Redesigning an antibody against 7,8-dihydroneopterin aldolase

The target was 7,8-dihydroneopterin aldolase from a Lentisphaerota bacterium: MAERPLDRIRIRDWDLACLVGVYEEERRAPRTIRVDLTIHLTPADRHDDLARTVDYARLQQAIAEALAATAYRLIESVAERIAAVVLNDTRVAAVTVCVGKPGALPGARTVEVEITRSRENGLT

The starting antibody Fv, with its heavy (HC) and light (LC) chains each numbered sequentially, was: VH: EVQLVQSGAEVKKPGESLRISCKGSGYDFTSDYISWVRQMPGKGLEWMGRIYPYNLRPNYSPSFQGHVTLSADKSISTAYLQWSSLKASDTAIYYCARGSEENAFLFESWGQGTLVTVSS VL: DIQMTQSPSSLSASVGDRVTITCRASQSISLLLNWYQQKPGKAPKLLIYAASYLESGVPSRFSGRLSGTDFTLTISSLQPEDFATYYCQQFLTNPVTFGQGTKVEIK

Predicted starting complex, target first:
Amino acid sequence: MAERPLDRIRIRDWDLACLVGVYEEERRAPRTIRVDLTIHLTPADRHDDLARTVDYARLQQAIAEALAATAYRLIESVAERIAAVVLNDTRVAAVTVCVGKPGALPGARTVEVEITRSRENGLT
Amino acid sequence: EVQLVQSGAEVKKPGESLRISCKGSGYDFTSDYISWVRQMPGKGLEWMGRIYPYNLRPNYSPSFQGHVTLSADKSISTAYLQWSSLKASDTAIYYCARGSEENAFLFESWGQGTLVTVSS
Amino acid sequence: DIQMTQSPSSLSASVGDRVTITCRASQSISLLLNWYQQKPGKAPKLLIYAASYLESGVPSRFSGRLSGTDFTLTISSLQPEDFATYYCQQFLTNPVTFGQGTKVEIK
């Protein structure tokens, strides 16, 4: 059977400070990364009730705190950490995370990685 | 040389609208962020929000969400701070500040400030 | 919102003195803190980024340090041009927040 698409929350163009890169100067001082999230919600009747959906302000703070706890070499690793934080909320069925490193390559506006992660609870 | 030049001082009455400007020069205006910072008389600095001129998307401090509007006109390298209805509590100096694409939260360059006075 | 508390609120010192200003964050913010100087009637000026990195053109008598949630700005030998108000600024989360400022007066 075809399934209906899940409801989604999108957070776009989120600028976030992060220690990321393999070069010494990149590991010493934070830089801005750009994060886009698409969050697929589990089915639920929300009754216009914040307690029944994802609190995206709390989620943003949790992600910022998690990334501030360490330095990363690869933006792929940053994306994985963000996905893990988002999936801690049981109201999230899946998340697509795009992490950009603007100005990282000469002549390119940005370098991005995009990943999608989901719950394994009966969905394989 | 990077410069941010703001529009001149304003004297307004409560309920009036106002738009003040910040013109950037000496860099690629679309590549860097413009933040707005309020300083009430005798008080410290308060971040109001920022705009990324490349995509024209603003990001507001919760304290200012819905009270002000941030915008930009790429063709004249100018960012704007706008009120639809001023309050007496909006009396302050307003600075624009530039953060690079790589460091949006690092205010490397500042405008000279615009004094806004709101009184009956 | 992350609160930034500066101490002292003001101080007076003589030319040549060592001056230390403290900024405490209400939570861990890693090294995500900048320092600004504001002279009377002027816009703020960036001094230090990411807790300890001196901005280009800033005199080496200025330094920054982090210990836990406490950040310090030190002026090793105060000069007449250093009288100003100093602000810290966190950038871990939105909204970006500043400390309330520390006014340094020269005797």
């Amino acid at each position: 059977m075809a399934e209906r698409p899940l409801d989604r929350i999108r957070i776009r163009d989120w600028d976030l400070a992060c220690l990321v890169g393999v070069y010494e100067e990149e590991r010493r001082a934070p830089r801005t990364i750009r994060v886009d999230l698409t969050i697929h919600l589990t089915p639920a009747d929300r009754h216009d009730d914040l307690a029944r959906t994802v609190d995206y302000a709390r989620l943003q703070q949790a992600i910022a705190e998690a990334l501030a706890a360490t330095a990363y070499r690869l933006i792929e690793s940053v994306a994985e950490r963000i996905a893990a934080v988002v999936l801690n909320d049981t109201r999230v069925a899946a998340v697509t995370v795009c992490v950009g490193k603007p100005g990282a390559l000469p002549g390119a506006r940005t370098v991005e990685v995009e990943i999608t992660r989901s719950r394994e609870n009966g969905l394989t | 040389e990077v410069q941010l030049v703001q529009s001149g001082a304003e004297v307004k009455k409560p309920g009036e609208s106002l738009r003040i400007s910040c013109k950037g020069s000496g860099y690629d205006f679309t590549s860097d962020y413009i933040s707005w910072v309020r300083q009430m008389p005798g008080k410290g600095l308060e971040w109001m929000g920022r705009i990324y001129p490349y995509n024209l998307r603003p990001n507001y401090s919760p304290s200012f969400q819905g009270h002000v509007t941030l915008s930009a006109d790429k063709s004249i390298s100018t960012a704007y701070l706008q009120w639809s209805s001023l309050k007496a509590s909006d009396t302050a100096i307003y600075y624009c500040a530039r953060g690079s694409e790589e460091n949006a939260f690092l205010f490397e360059s500042w405008g000279q400030g615009t004094l806004v006075t709101v009184s009956s | 919102d992350i609160q930034m508390t500066q101490s002292p609120s003001s101080l007076s010192a003589s030319v040549g003195d060592r001056v230390t200003i403290t900024c405490r964050a209400s939570q861990s913010i890693s090294l995500l803190l900048n320092w600004y100087q504001q002279k009377p009637g002027k816009a703020p000026k960036l001094l230090i980024y990411a807790a300890s990195y001196l901005e280009s053109g800033v005199p080496s008598r200025f330094s920054g340090r982090l210990s836990g949630t406490d950040f310090t700005l030190t002026i090793s030998s105060l000069q007449p041009e250093d009288f100003a108000t100093y602000y810290c600024q966190q950038f871990l989360t939105n909204p970006v927040t500043f400390g309330q400022g520390t006014k340094v007066e020269i005797k």

All structures and binding outcomes here were predicted by computer rather than measured.

We began with HC leucine 106 to asparagine, LC serine 30 to glycine and LC glutamate 55 to glutamine. Only LC Ser30 had steadily touched the target, packing on Ala68 and hydrogen-bonding to its backbone. Against the parent, our best design so far, this variant showed essentially no change in predicted affinity. None of the new residues made steady contact, so the serine's bond seemed dispensable.

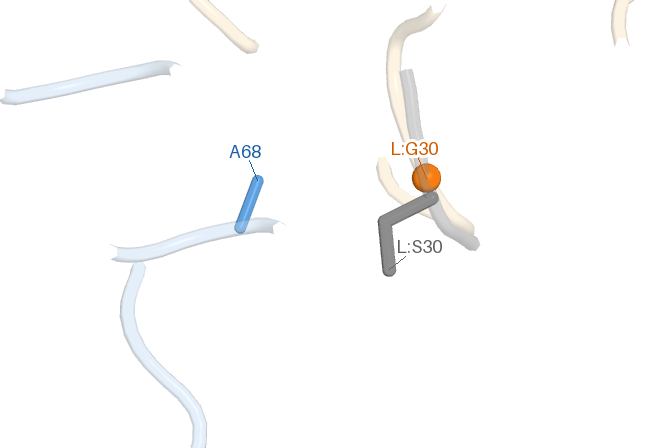
LC serine 30 to glycine by target Ala68, with old side chains gray, new ones orange and target residues blue. The close-ups each come from a single predicted structure, whose polar contacts are dashed; the discussion ignores those that don't recur across predictions.

Next came HC asparagine 55 to lysine and LC phenylalanine 91 to tyrosine. The asparagine had hydrogen-bonded to target Asp13, and the phenylalanine had packed on Ala17 and Pro30. The modelled grip was hardly tighter or looser, so the parent stayed. The lysine formed a salt bridge with Asp13, but the tyrosine kept only Ala17; gains and losses may have cancelled.

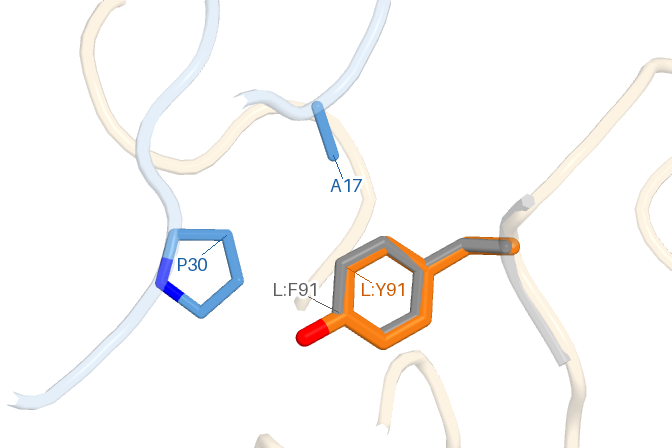
LC phenylalanine 91 to tyrosine, with target Ala17 and Pro30.

LC serine 30 to glycine returned alongside LC threonine 93 to leucine, where the threonine had rested on target Gln61. Predicted binding was about the same. The leucine also reached Ala64, while the glycine only grazed Ala68. We kept neither.

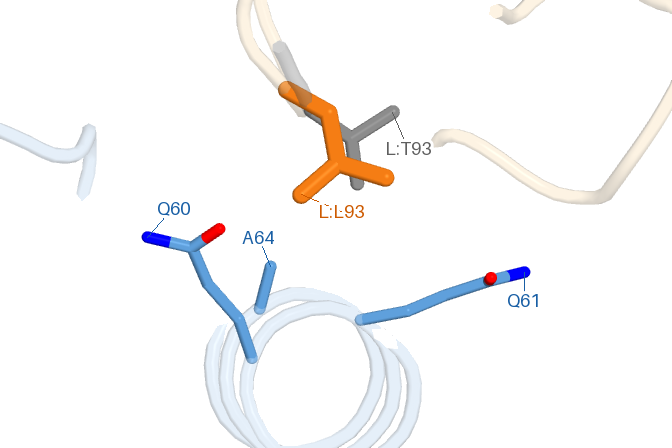
LC threonine 93 to leucine, with target Gln60, Gln61 and Ala64.

Then we had LC tyrosine 53 to leucine and LC leucine 92 to proline. The tyrosine had lain against target Arg28 and Ala29, bonding to the arginine's backbone, and the leucine against helical Ala64. The prediction was a large loss in affinity, with no reliable placement on the target. Proline restricts the backbone and may have distorted the third LC loop, though the lost tyrosine could also have mattered.

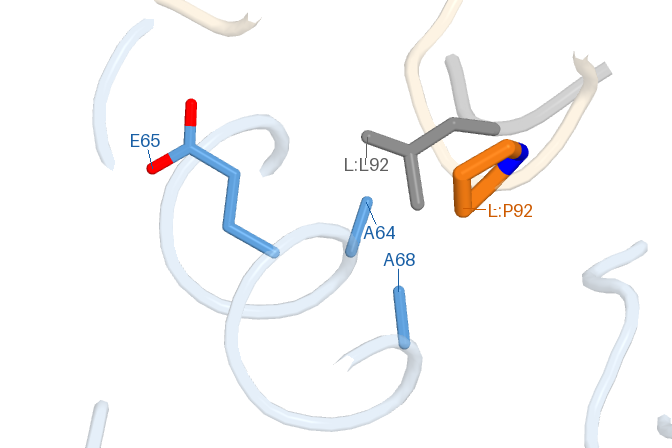
LC leucine 92 to proline, with target Ala64, Glu65 and Ala68.

Another variant combined HC tyrosine 54 to arginine, HC arginine 57 to lysine, LC leucine 32 to serine and LC phenylalanine 91 to glutamine. On the target, the tyrosine had touched Arg109, the arginine had paired with Asp13, and both LC residues had covered Ala17 and Pro30. The computed grip was far looser, and the binding position uncertain. Polar side chains probably suited that nonpolar patch poorly, and Arg109 may have repelled the new arginine.

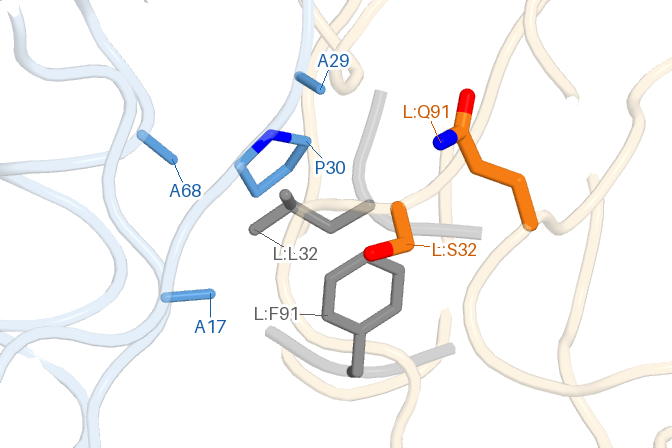
LC leucine 32 to serine and phenylalanine 91 to glutamine, with target Ala17, Ala29, Pro30 and Ala68.

What about HC threonine 30 to valine with HC arginine 57 to glycine? The threonine had brushed target Arg109, and the arginine had bridged to Asp13 while close to Arg12. Predicted binding was essentially unaffected, and the parent stood. Neither new residue held a contact, and bonds elsewhere to target Arg34 and Arg109 disappeared. Relief from repulsion by Arg12 perhaps compensated.

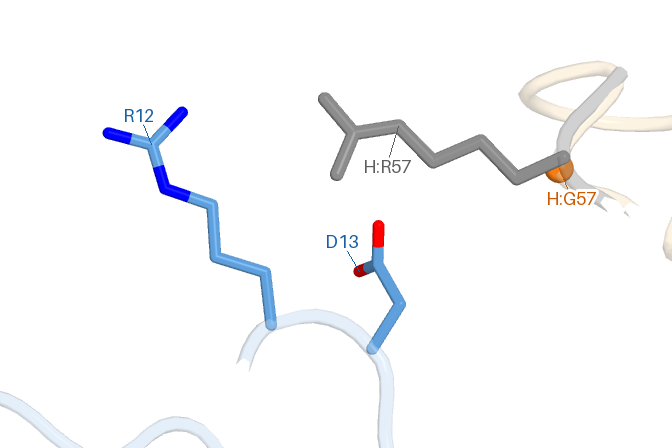
HC arginine 57 to glycine, with target Arg12 and Asp13.

We turned to HC arginine 50 to tyrosine, HC phenylalanine 105 to isoleucine and LC phenylalanine 91 to serine. The arginine had formed a salt bridge with target Asp15, HC Phe105 had covered the strand from Asp15 to Ala17, and LC Phe91 had covered Ala17 and Pro30. Modelled affinity fell steeply, leaving no convincing complex. Losing the charge pair and both rings plausibly hollowed out the interface.

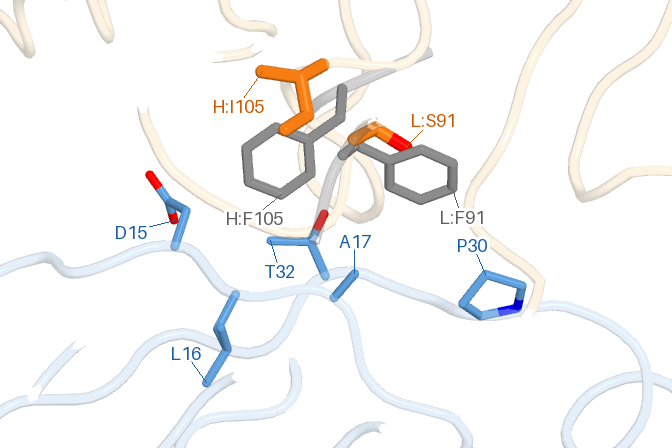
HC phenylalanine 105 to isoleucine and LC phenylalanine 91 to serine, laid onto the parent's pose, with target Asp15, Ala17 and Pro30.

The following variant carried HC arginine 50 to lysine, HC tyrosine 54 to phenylalanine, HC phenylalanine 105 to asparagine and LC leucine 32 to phenylalanine. The old residues had met target Asp15, Arg109, the Asp15 strand and the Ala17–Pro30 patch, respectively. Its predicted grip was much looser, with no trustworthy structure. I suspected the small, polar asparagine, the least conservative replacement, but nothing isolated it.

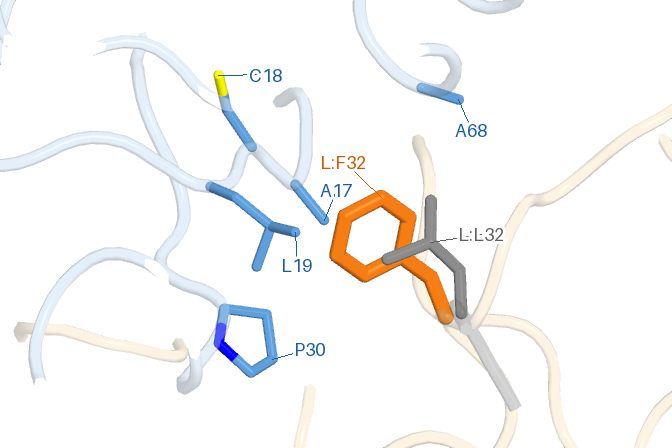
LC leucine 32 to phenylalanine, with target Ala17, Leu19, Pro30 and Ala68.

LC leucine 32 to phenylalanine then appeared with LC threonine 93 to leucine and HC glutamate 102 to threonine. The LC residues had touched the target's Ala17–Pro30 patch and Gln61, and the glutamate had bonded backbone to backbone with Thr32. Predicted binding was better, and this became the parent. HC Thr102 kept that backbone bond and packed on target Arg31, LC Phe32 extended to Ala68, and LC Leu93 stayed on Gln61. Broader packing may have helped, though the credit belonged to the combination.

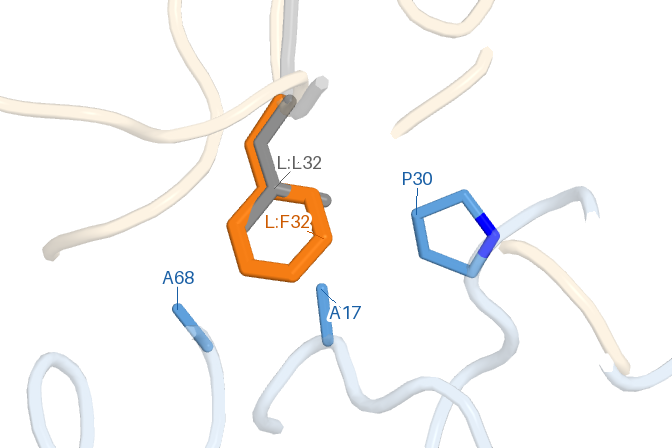
LC leucine 32 to phenylalanine, with target Ala17, Pro30 and Ala68.

On that parent came LC serine 30 to isoleucine and LC leucine 31 to tyrosine. The serine had bonded to target Ala68's backbone, and the leucine had packed on Pro30. We saw a large loss in computed affinity and no dependable fit. Since glycine had been tolerated at LC 30, added bulk seemed likelier to blame than the missing bond.

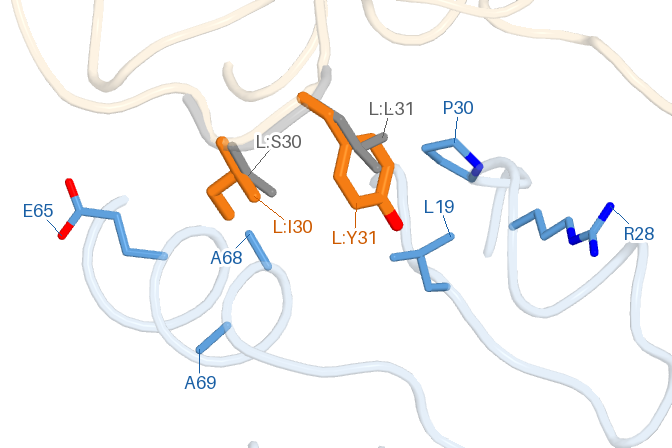
LC serine 30 to isoleucine and leucine 31 to tyrosine, laid onto the parent's pose, with target Pro30 and Ala68.

Next were HC tyrosine 52 to threonine, LC leucine 31 to glutamine, LC leucine 92 to glutamate and LC leucine 93 to valine. These had packed on target Arg34, Pro30, Ala64 and Gln61, respectively. The modelled grip was far looser, and the arrangement unresolved. Smaller or more polar side chains probably sacrificed packing, and the glutamate may have been repelled by target Glu65.

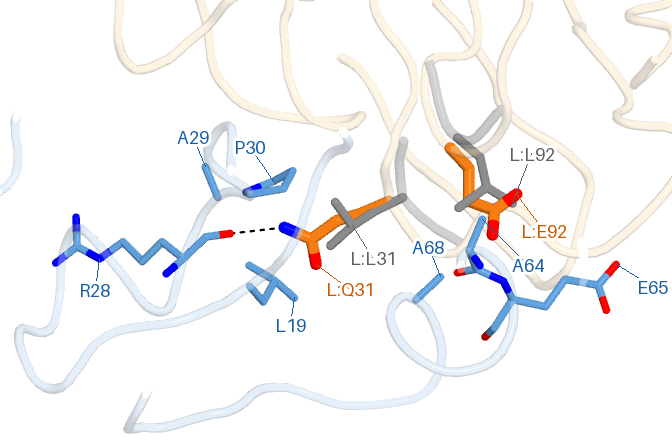
LC leucine 31 to glutamine and leucine 92 to glutamate, with target Pro30, Ala64 and Glu65.

Then came HC threonine 102 to tyrosine, LC tyrosine 53 to phenylalanine and LC phenylalanine 91 to methionine. On the target, the threonine had held Arg31 and Thr32, the tyrosine Arg28, and the phenylalanine Ala17 and Pro30. Predicted binding was much worse, with no clear position. A bulky ring may have disturbed the backbone pairing with Thr32, or flexible methionine may have been a poor substitute for a flat ring.

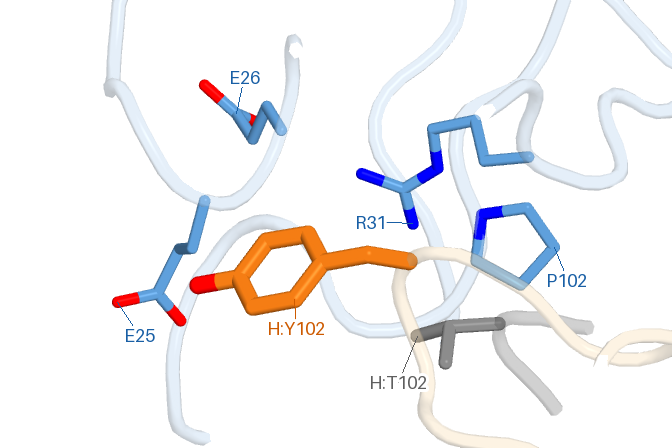
HC threonine 102 to tyrosine, with target Glu25, Glu26, Arg31 and Pro102.

Consider HC phenylalanine 105 to glutamate, LC leucine 31 to lysine and LC leucine 93 to valine, at residues that had covered the target's Asp15 strand, Pro30 and Gln61. Computed affinity dropped sharply, and no credible complex emerged. Like charges offered one explanation, with glutamate brought toward Asp15 and lysine toward Arg28, both at the expense of nonpolar packing.

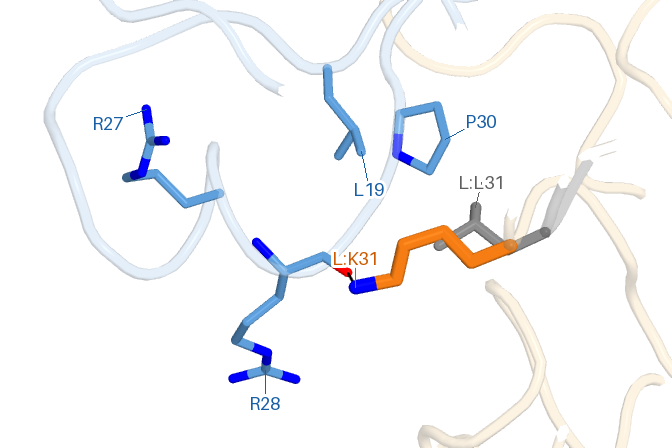
LC leucine 31 to lysine, with target Leu19, Arg27, Arg28 and Pro30.

We moved to LC leucine 31 to isoleucine and LC tyrosine 53 to lysine, whose old side chains had touched target Pro30 and Arg28. The predicted grip was tighter, making this the parent. The isoleucine kept Pro30 and added target Leu19, which LC Phe32 now reached too, while the lysine lay along Arg28 and Ala29. Extra nonpolar contact plausibly helped, but the replacements were not tested apart.

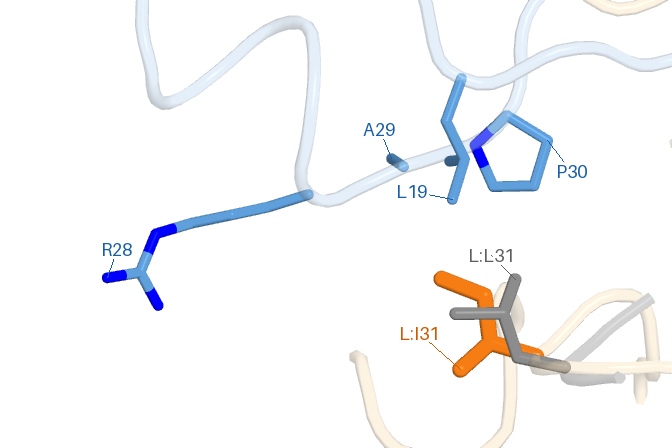
LC leucine 31 to isoleucine, with target Leu19, Arg28, Ala29 and Pro30.

From there we had HC tyrosine 52 to tryptophan, HC phenylalanine 105 to histidine, LC isoleucine 31 to valine and LC leucine 93 to methionine. In order, these had touched target Arg34, the Asp15 strand, Leu19 with Pro30, and Gln61. Modelled binding was far worse. The tryptophan added target Pro102, and the methionine shifted to Trp14, Leu16 and Ala64. But the histidine, though hydrogen-bonded to Asp15, lost Leu16 and Ala17, the valine lost steady contact, and HC Tyr33 released Asp15. New contacts apparently could not repay those losses.

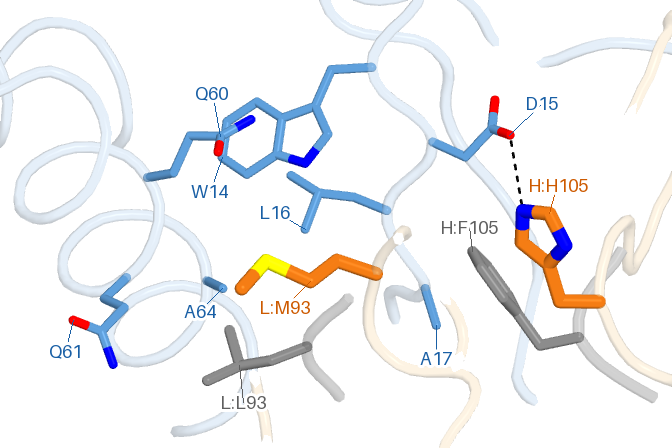
LC leucine 93 to methionine and HC phenylalanine 105 to histidine, with target Trp14, Asp15, Leu16, Ala17 and Ala64.

Another variant joined HC arginine 57 to leucine and LC phenylalanine 91 to tryptophan with two reversions, LC lysine 53 to tyrosine and LC leucine 93 to threonine. The outgoing residues had met target Asp13, Ala17 with Pro30, Arg28 with Ala29, and Gln61. The result was a large loss in predicted affinity, without a settled structure. The reverted residues had served before, and HC Arg57 had seemed expendable, so I suspected that tryptophan was too large.

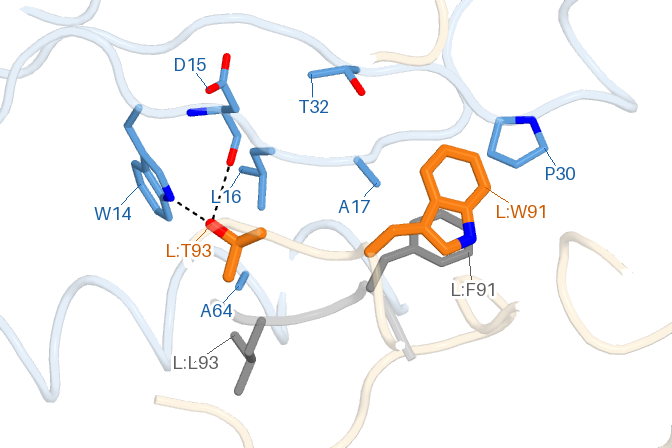
LC phenylalanine 91 to tryptophan and leucine 93 to threonine, with target Ala17, Pro30 and Ala64.

Then came HC asparagine 103 to serine, LC phenylalanine 32 to leucine, LC phenylalanine 91 to tyrosine and LC valine 96 to tyrosine. The asparagine had skimmed target Pro30 and Thr32, and the valine had no steady contact. Both phenylalanines had covered Ala17 and Pro30, with LC Phe32 also reaching Leu19 and Ala68. The computed grip was tighter, and we kept all four. The leucine held Ala17 and Pro30, LC Tyr91 held Ala17, the serine brushed Thr32, and LC Tyr96 brushed Asp15. These lighter contacts did not explain the gain, though HC Arg50 now packed on Asp15, and HC Thr102 and Ala104 engaged Thr32 more fully.

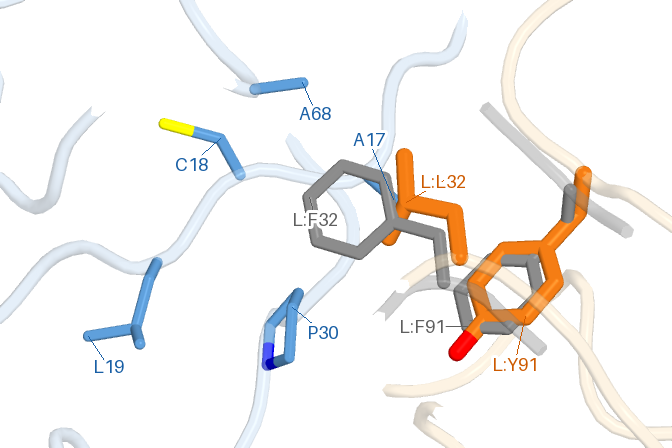
LC phenylalanine 32 to leucine and phenylalanine 91 to tyrosine, with target Ala17, Leu19, Pro30 and Ala68.

That variant was the best overall, predicted to bind far better than the start. It carried new residues at HC Thr102 and Ser103 and at LC Ile31, Lys53, Tyr91, Leu93 and Tyr96: VH: EVQLVQSGAEVKKPGESLRISCKGSGYDFTSDYISWVRQMPGKGLEWMGRIYPYNLRPNYSPSFQGHVTLSADKSISTAYLQWSSLKASDTAIYYCARGSETSAFLFESWGQGTLVTVSS VL: DIQMTQSPSSLSASVGDRVTITCRASQSISILLNWYQQKPGKAPKLLIYAASKLESGVPSRFSGRLSGTDFTLTISSLQPEDFATYYCQQYLLNPYTFGQGTKVEIK

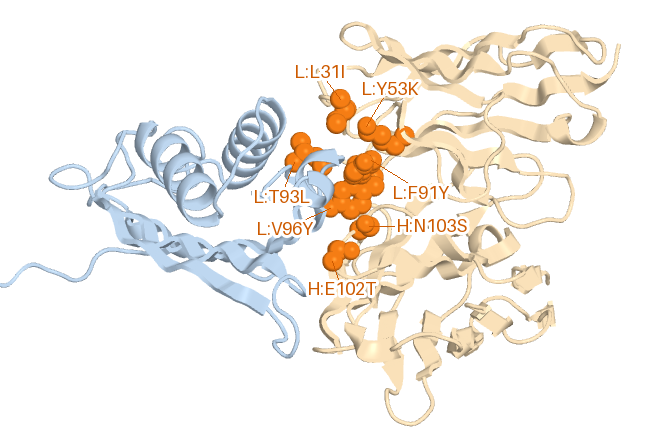
The final complex, target pale blue and binder pale orange, with side chains that differ from the start as orange spheres.

So what did this target want? The predictions favored HC Tyr33 and Arg50 bonding to target Asp15, HC Phe105 lying across that strand, and HC 102 and 104 hydrogen-bonding through their backbones to target Thr32. Alongside, HC Tyr52 packed on target Arg34, while HC Tyr54 and Glu101 met Arg109. For the Ala17–Pro30 patch, they favored leucine or isoleucine at LC 31, leucine or phenylalanine at LC 32, and phenylalanine or tyrosine at LC 91. The target's helix was met by LC Gln27, a small residue at LC 30, and leucines at LC 92 and 93.

Since replacements always came in groups, the cautions were inferences. The predictions argued against giving up HC Arg50 or Phe105, putting small polar or charged residues on the nonpolar patch, placing proline or glutamate at LC 92, and adding much bulk at LC 30, 31 or 91.